# Editing a minibinder against an Actinomycetes carrier domain-containing protein

The target was a carrier domain-containing protein from Actinomycetes, possibly a single domain of it.

Target sequence: MHTLDQTEISNRVLAVLEKRFGDAARALTADADLSDTLPGFDSLAALEYVNSVEGEFGIEVDFVGDDVRHWFSTLGRTTEYVRERVEDMTA

Starting minibinder: SKTLTIKMSLEGDTVKITLRDDNGNTYVITIRSKNPRKVFKRLMESASAFGLDLLKYEVHLDDELDESFEEVLDNN

The predicted pose of the binder on its target:
């Protein structure tokens, strides 16, 4: 069995965003820039988001080595980052 | 400088972090971990990655956490 599929990861990431942003998060496309699209997505909201995703999936984000601003800038990029990190944990 | 209030608690293997800014906005992070020291260190690393290390932090730890986390971080 493959690990989590990309749709499941994306839906769980979206649920994290939905806690703060409600209906605006439900309208997101995979490539929409979160800071441009979600009202109130400031640096503290970004901090909450990244750490909440880390907690949701039990992954460790490399805040020093990875370009976290890039990887967490859209739903699609976050989904791909999580998938790769989850695969690393199970390899 | 602005102040970020950070409250941490540990319930079983889950660390809960509540952040409150000067405007009364509240942010909540929940992480599965039995190591709140590591969680706090990683929170501060993430804060630095988003340019938040210029804030003054007030840190409040639940009674069940190690007292060594009661230090106030000053980024001046």
């Amino acid at each position: 069995m493959h690990t989590l599929d990309q749709t499941e990861i994306s839906n769980r990431v979206l649920a994290v965003l939905e806690k703060r942003f409600g209906d605006a998060a439900r309208a997101l496309t995979a490539d929409a820039d979160l800071s441009d699209t979600l009202p109130g997505f400031d640096s503290l909201a970004a901090l909450e988001y990244v750490n909440s995703v880390e907690g949701e999936f039990g992954i460790e984000v490399d805040f020093v080595g990875d370009d976290v601003r890039h990887w967490f800038s859209t739903l699609g990029r976050t989904t791909e980052y999580v998938r790769e990190r989850v695969e690393d944990m199970t390899a | 400088s602005k102040t970020l209030t950070i409250k941490m608690s540990l319930e079983g293997d889950t660390v809960k972090i509540t952040l409150r800014d000067d405007n009364g906005n509240t942010y909540v992070i929940t992480i599965r971990s039995k190591n709140p020291r590591k969680v706090f260190k990683r929170l501060m690393e993430s804060a630095s990655a988003f340019g938040l290390d210029l804030l003054k932090y007030e840190v409040h730890l639940d009674d069940e956490l190690d007292e060594s986390f009661e230090e106030v971080l000053d980024n001046n």

Nothing was measured in a lab: every structure and every effect on binding was a computational prediction.

## V28Y + R42K + F50M

The mutant V28Y + R42K + F50M was predicted to strengthen binding and replaced the starting design as the incumbent. On the binder's first helix, Lys42 kept the salt bridge to target Glu54 but gave up arginine's reach to Glu60, Val61 and Phe63. Met50 lay against target Ala46, Val50 and Arg69, a smaller patch than phenylalanine had covered. On the third strand, Tyr28 retained the backbone hydrogen bond to target Glu48. Binder Ile29 took over from Leu43 in packing against target Leu47, but these trades did not clearly explain the gain.

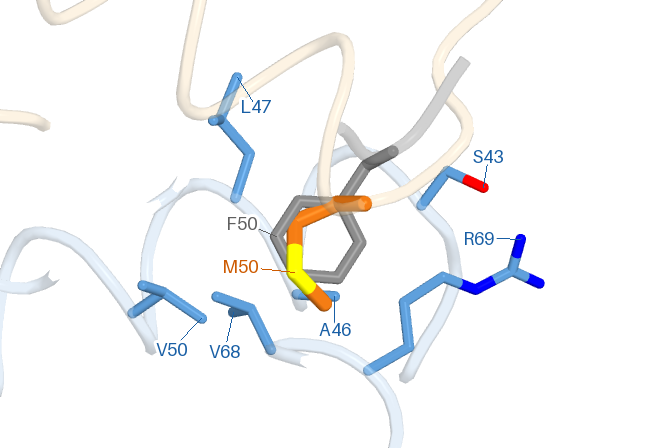
F50M, with the old side chain gray, the new one orange, and target Ser43, Ala46, Leu47, Val50, Val68 and Arg69 blue. These views use one predicted model apiece and draw its polar contacts as dashes; the discussion ignores those that don't recur across predictions.

## L19I + Y28H + L52S

With L19I + Y28H + L52S, predicted binding was far weaker, and the incumbent stayed. The mutant could not be placed reliably on the target. In the incumbent, Leu19 on the second strand only grazed the target and Tyr28 bonded through its backbone, whereas the loop residue Leu52 covered target Ser43 and Leu44. Trading that hydrophobic cover for a small polar serine was a plausible cause, though it was not isolated.

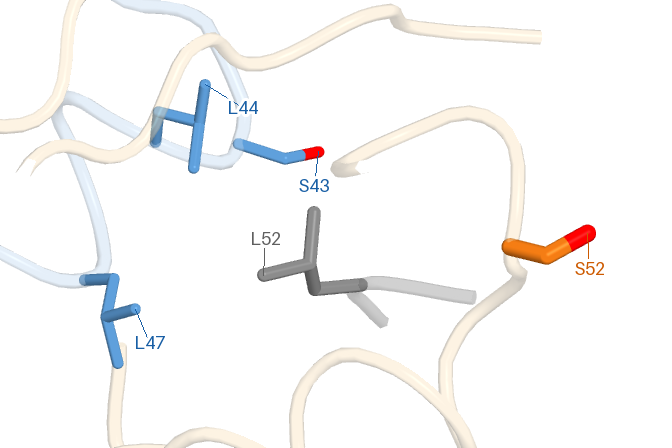
L52S overlaid on the earlier design's pose, beside target Ser43, Leu44 and Leu47.

## I31W + L43Y + Y57N

Predicted affinity decreased sharply for I31W + L43Y + Y57N, which was dropped. Trp31 on the third strand merely brushed target Asn51 and Glu54, and Asn57 on the fourth lost tyrosine's light contact with target Leu44. Tyr43 pressed against target Leu47, while its helix neighbours Ser46, Ala47 and Ala49 lost contacts with target Asn51, Leu47 and Val68, respectively. The added aromatic bulk may have propped the helix away from the surface.

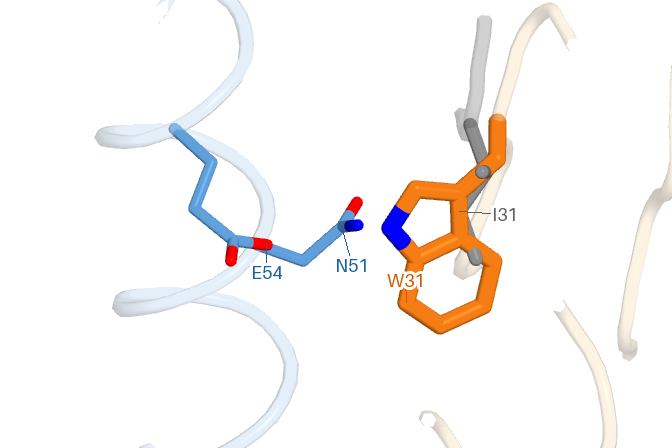
I31W with target Asn51 and Glu54.

## L4F + I29L

L4F + I29L left predicted binding about the same and was not carried forward. Phe4 on the first strand rested on target Leu44, as leucine had. Leu29 still met target Leu47 and Asn51, though no longer Glu48, and hydrogen bonds elsewhere were both gained and lost. Both positions seemed to tolerate another hydrophobic side chain, unless opposing effects cancelled.

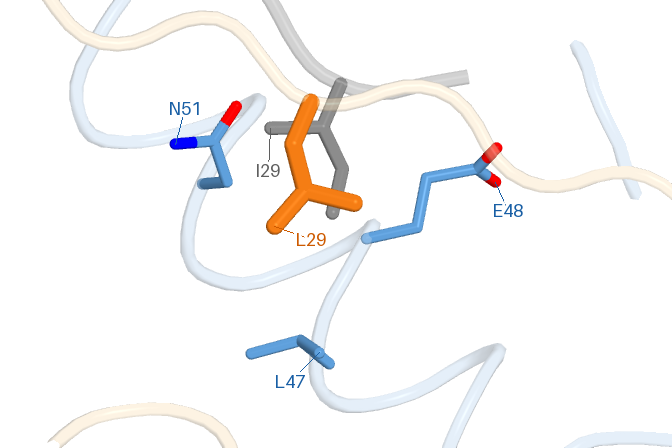
I29L among target Leu47, Glu48 and Asn51.

## E45D + A49P

The helix edits E45D + A49P were predicted to weaken binding greatly and were discarded. No dependable complex emerged. Binder Glu45 had lain against target Val64, and Ala49 against target Phe63 and Val68. Aspartate has a shorter reach, and proline lacks the amide hydrogen that a helical hydrogen bond needs, so the pair probably disturbed this end of the helix.

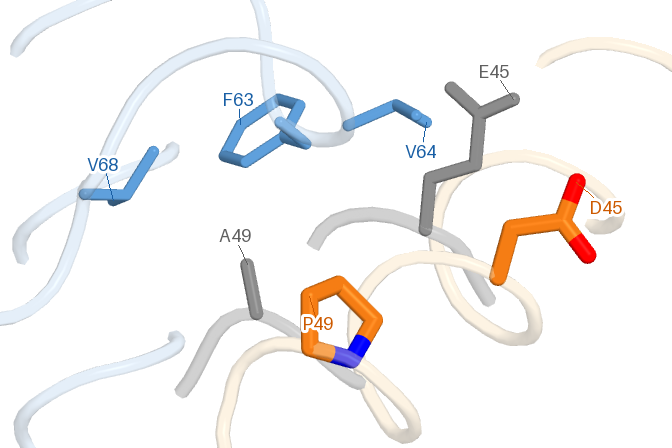
A49P and E45D superposed on the earlier pose, with target Phe63, Val64 and Val68.

## Y27L + K42T

For Y27L + K42T, predicted binding was much weaker than for the incumbent, which stood. The mutant's position on the target was uncertain. Tyr27, on the binder's third strand, had nestled among target Arg20, Leu44, Ala45 and Glu48 and hydrogen-bonded to Asp42. Leucine offers neither ring nor hydroxyl, and threonine cannot replace the salt bridge from Lys42 to target Glu54. Either loss could have been responsible.

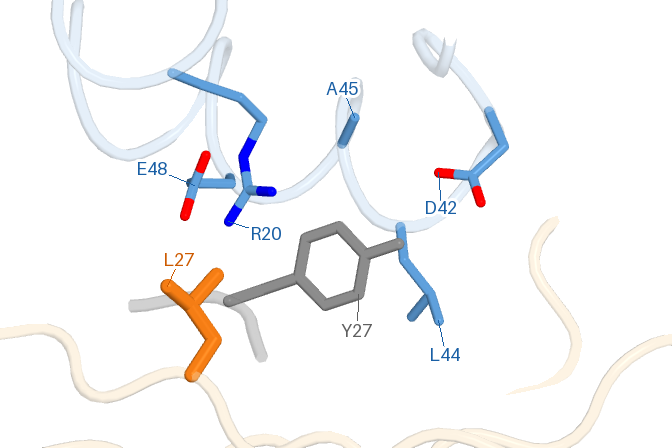
Y27L laid onto the earlier pose, with target Arg20, Asp42, Leu44, Ala45 and Glu48.

## Y27M + K42Y

Y27M + K42Y decreased predicted affinity steeply and was set aside. Again there was no trustworthy bound arrangement. Flexible methionine was presumably a poor substitute for the flat ring of binder Tyr27 and its bond to target Asp42, but tyrosine at 42 also removed the positive charge facing target Glu54.

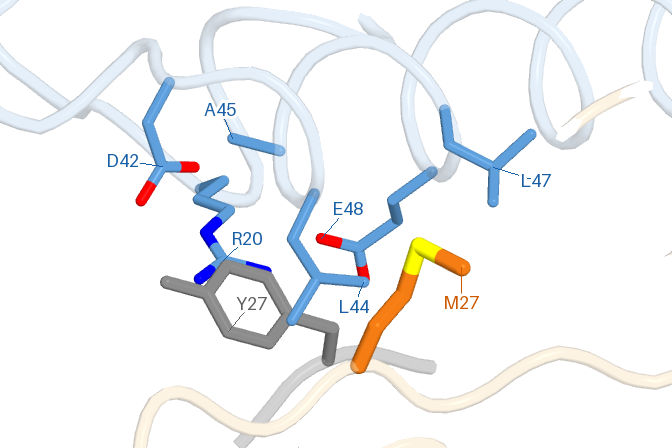
Y27M near target Arg20, Asp42, Leu44, Ala45, Leu47 and Glu48.

## K42R + A49N + Y57F

Predicted binding became far weaker with K42R + A49N + Y57F, so none of these edits was kept. The mutant had no well-defined placement. Arg42 had paired with target Glu54 in the starting design, and binder Tyr57 only skimmed target Leu44. Suspicion therefore fell on A49N, which put a larger, polar side chain where alanine had fitted against the hydrophobic Phe63 and Val68 of the target.

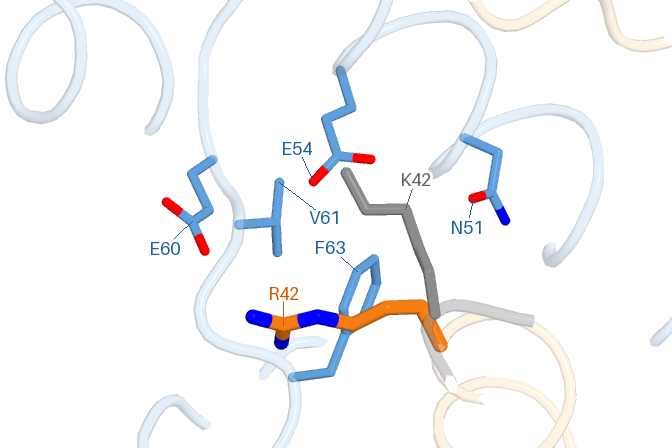
K42R overlaid on the earlier pose, with target Asn51, Glu54, Glu60, Val61 and Phe63.

## S46V + A49V + M50Q

S46V + A49V + M50Q brought a large decrease in predicted affinity, leaving the incumbent in place. With no reliable complex, only the old contacts offered clues. Valine could not reproduce the hydrogen bond from binder Ser46 to target Asn51, and glutamine made position 50 polar beside target Ala46 and Val50. The branched valines, which suit helices poorly, may also have crowded target Phe63.

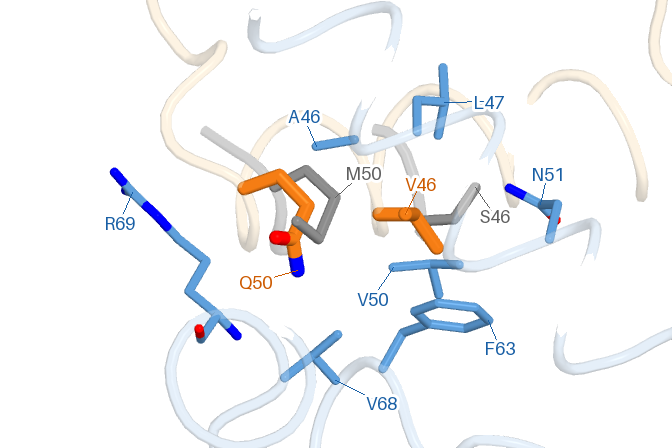
M50Q and S46V placed on the earlier pose, with target residues including Ala46, Val50, Asn51 and Phe63.

## K42R + M44I

Predicted affinity was essentially unchanged by K42R + M44I, and the incumbent was retained. Arg42 formed salt bridges with target Glu54 and Glu60, bonded to the Val61 backbone and leaned on Phe63, while binder position 44 had no lasting contact before or after. The richer network brought no net benefit, perhaps because binder Ile29 and Met50 each lost some packing. Arginine and lysine both appeared acceptable at 42.

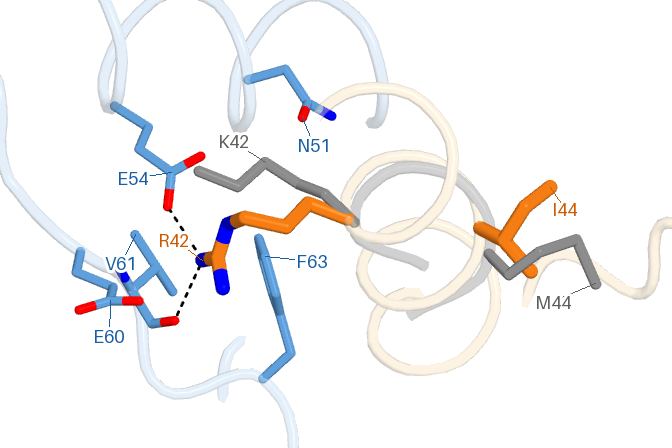
K42R and M44I, shown with target Asn51, Glu54, Glu60, Val61 and Phe63.

## Y27K + K42H + S46N

The mutant Y27K + K42H + S46N was predicted to weaken binding severely and went no further. Its binding mode was unresolved. Lys27 would have put a positive charge near target Arg20 in place of the ring, mostly neutral histidine would have paired poorly with target Glu54, and Asn46 would have added bulk near target Phe63. Any of these could have contributed.

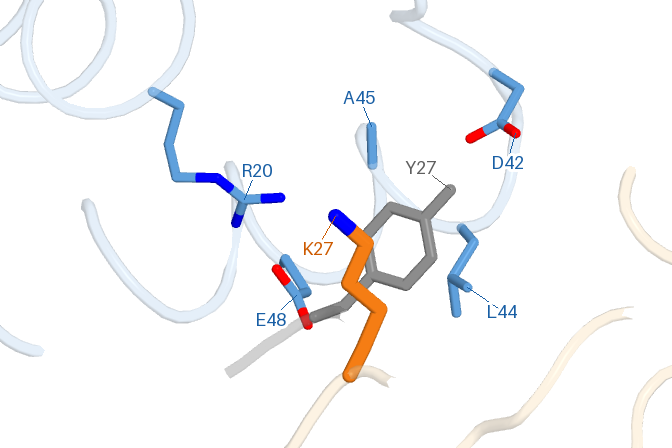
Y27K with target Arg20, Asp42, Leu44, Ala45 and Glu48.

## T30R + S46G

Predicted affinity increased with T30R + S46G, which became the incumbent. Thr30 had made no persistent contact, whereas Arg30 hydrogen-bonded through its backbone to target Asn51. Gly46 gave up serine's bond to that same asparagine and only lightly touched target Leu47 and Phe63. Binder Met50 gained packing and a backbone hydrogen bond with target Ser43. Removing the serine side chain may have let the helix resettle and freed Asn51 for the strand, although neither edit was tried alone.

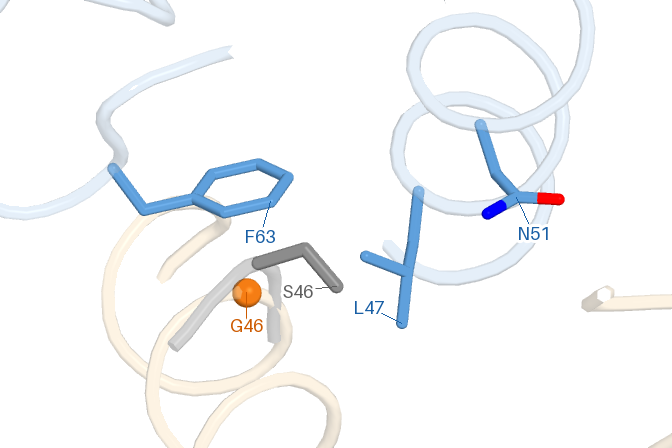
S46G beside target Leu47, Asn51 and Phe63.

## Y27L + A47L + M50F

Y27L + A47L + M50F made predicted binding far weaker and was rejected. The helix remained well engaged: binder Leu47 met the target's own Leu47, and Phe50 spread across target Ala46, Leu47, Val50, Val68 and Arg69. Leu27, however, held only target Leu44 and Glu48, and the backbone bonds from binder Thr26 to target Arg20 and from Tyr28 to target Glu48 disappeared. This suggested that Tyr27 helped seat the whole strand.

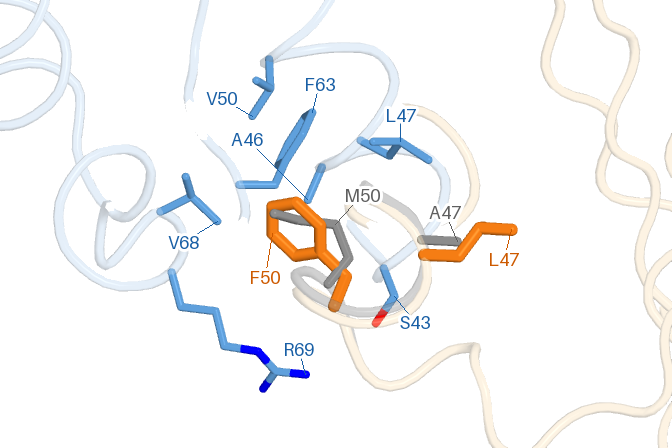
M50F and A47L, with target residues including Ala46, Leu47, Val50, Val68 and Arg69.

## Y28N + I29K

After Y28N + I29K, predicted affinity decreased greatly, and the incumbent held. Asn28 lost the backbone bond to target Glu48, and Lys29 kept only target Asn51 among isoleucine's partners. Binder Thr26 and Tyr27 also let go of target Arg20, and new polar contacts from binder Lys42 did not compensate. A charge beside target Leu47, together with asparagine's low preference for strands, probably loosened this edge of the sheet.

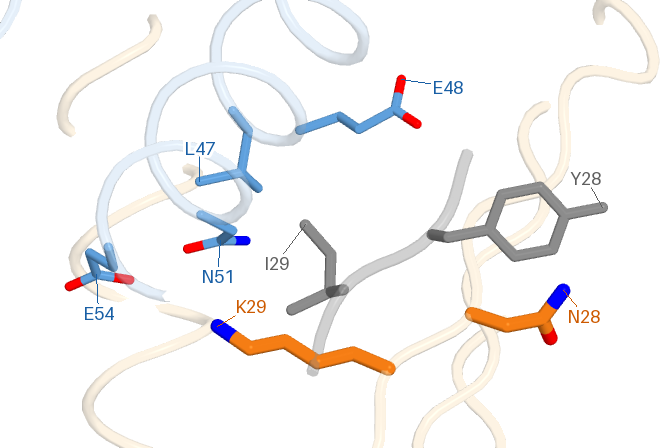
I29K and Y28N facing target Leu47, Glu48, Asn51 and Glu54.

## Y28I + A47L

With Y28I + A47L, predicted binding was stronger, and both edits passed into the incumbent. Ile28, a good strand former, preserved the backbone bond to target Glu48. Binder Leu47 packed against target Leu47, which alanine had scarcely reached. New hydrogen bonds also linked binder Lys42 to the target Val61 backbone, and the binder Met50 backbone to target Arg69. A steadier strand and better hydrophobic filling could both have helped, which made A47L an unlikely cause of the earlier loss alongside Y27L.

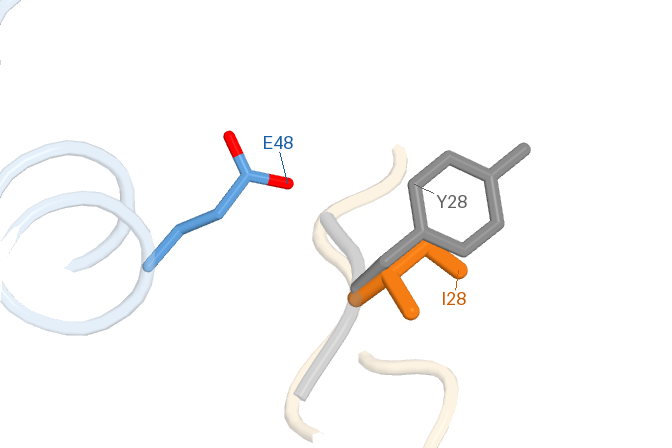
Y28I next to target Glu48.

## Y27R + R30S

Y27R + R30S was predicted to weaken binding by a wide margin and was not adopted. Arg27 kept tyrosine's packing partners, formed salt bridges with target Asp42 and Glu48, and bonded to the Gly40 backbone. Yet it sat close to the positive charge of target Arg20, and binder positions 28 and 30 lost their backbone bonds to target Glu48 and Asn51. Repulsion and a poorly seated strand may have outweighed the new salt bridges.

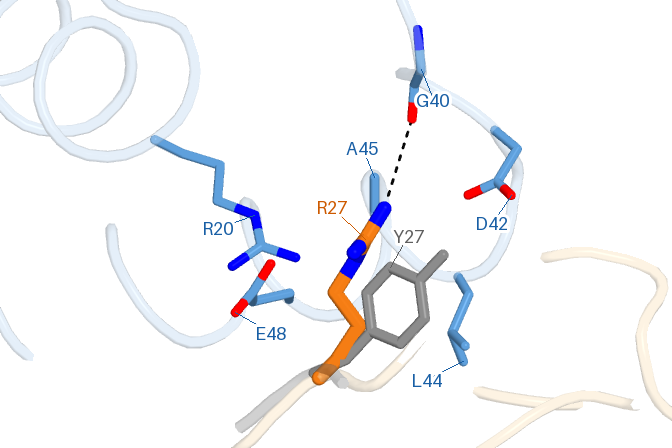
Y27R amid target Arg20, Gly40, Asp42, Leu44, Ala45 and Glu48.

## I28L + I29S + R30K

A large decrease in predicted affinity followed I28L + I29S + R30K, so the incumbent remained. Leu28 maintained the backbone bond to target Glu48, but Lys30 no longer held target Asn51. Ser29 hydrogen-bonded to that asparagine while abandoning isoleucine's packing against target Leu47 and Glu48. Lost hydrophobic contact was a likely cause, consistent with the mutants carrying leucine and lysine at 29.

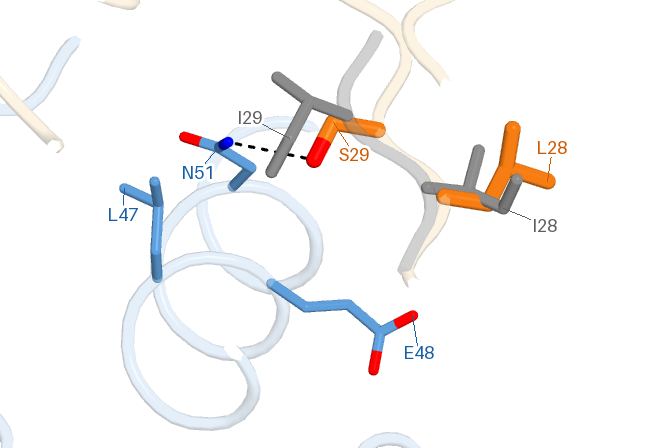
I29S and I28L with target Leu47, Glu48 and Asn51.

## Y27M + E45V

Predicted binding was much weaker for Y27M + E45V, and the edits were left behind. The mutant found no convincing position on the target, even with Lys42 intact. That pointed again to the loss of binder Tyr27, although valine at 45 could also have unsettled the helix where glutamate had rested on target Val64.

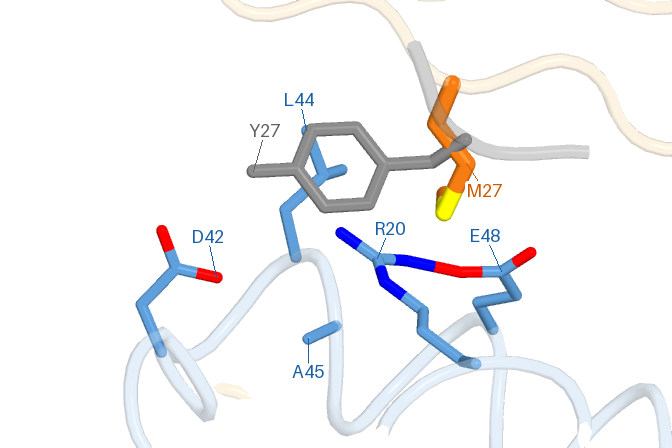
Y27M beside target Arg20, Asp42, Leu44, Ala45 and Glu48.

## Y27Q + G51A

Y27Q + G51A sharply decreased predicted affinity and did not displace the incumbent. The complex was too uncertain to interpret. Glutamine can form hydrogen bonds but lacks the aromatic face that Tyr27 had presented to target Leu44 and Ala45. Binder Gly51 only grazed target Arg69, but it sat in the loop after the helix, where alanine may have restricted a necessary turn.

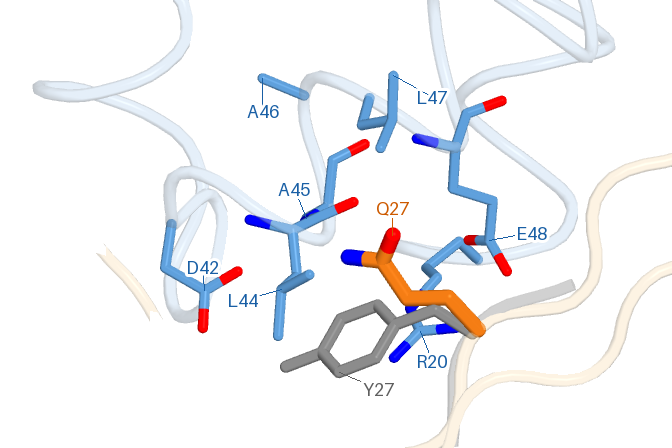
Y27Q superposed on the earlier pose, with target residues including Arg20, Asp42, Leu44, Ala45 and Glu48.

## The final design: V28I + T30R + R42K + S46G + A47L + F50M

The best design overall was the incumbent produced by Y28I + A47L. Its interface was modelled with confidence, and its predicted binding was far stronger than that of the starting design.

Final sequence: SKTLTIKMSLEGDTVKITLRDDNGNTYIIRIRSKNPRKVFKKLMEGLSAMGLDLLKYEVHLDDELDESFEEVLDNN

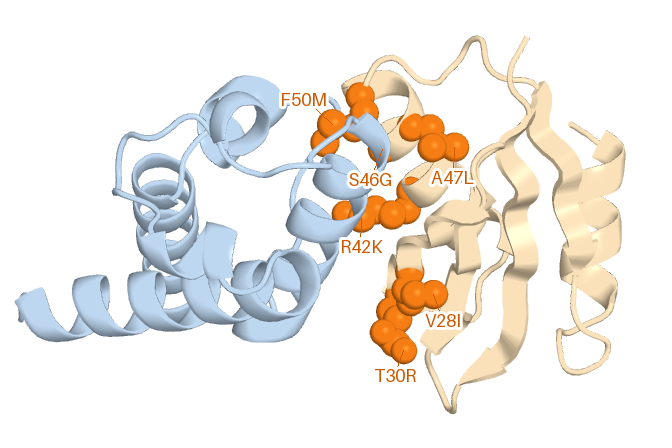
The whole final complex, with the target pale blue, the binder pale orange, and side chains that differ from the start as orange spheres.

## What this target wants from a binder

The predictions favored a strand and a helix that together covered target Leu44 and Leu47, with polar bonds around them. On the strand, the backbones of binder positions 26, 28 and 30 bonded to target Arg20, Glu48 and Asn51. Tyrosine was preferred at 27, combining broad packing with a hydrogen bond to target Asp42. Every mutant that replaced it had far weaker predicted binding, although each carried other edits too. Position 29 suited isoleucine or leucine.

On the helix, the predictions favored lysine or arginine at 42 opposite target Glu54, a very small residue at 46, leucine at 47, alanine at 49 against target Phe63, and a hydrophobic side chain such as methionine at 50. Hydrophobic binder residues at 4 and 52 completed the cover over target Leu44.

The predictions argued against polar or charged side chains at 29, 50 and 52, bulky aromatics at 31 and 43 together, and proline or larger residues at 49, all inferred from combined edits. They also disfavored gaining salt bridges at the expense of the strand's backbone hydrogen bonds.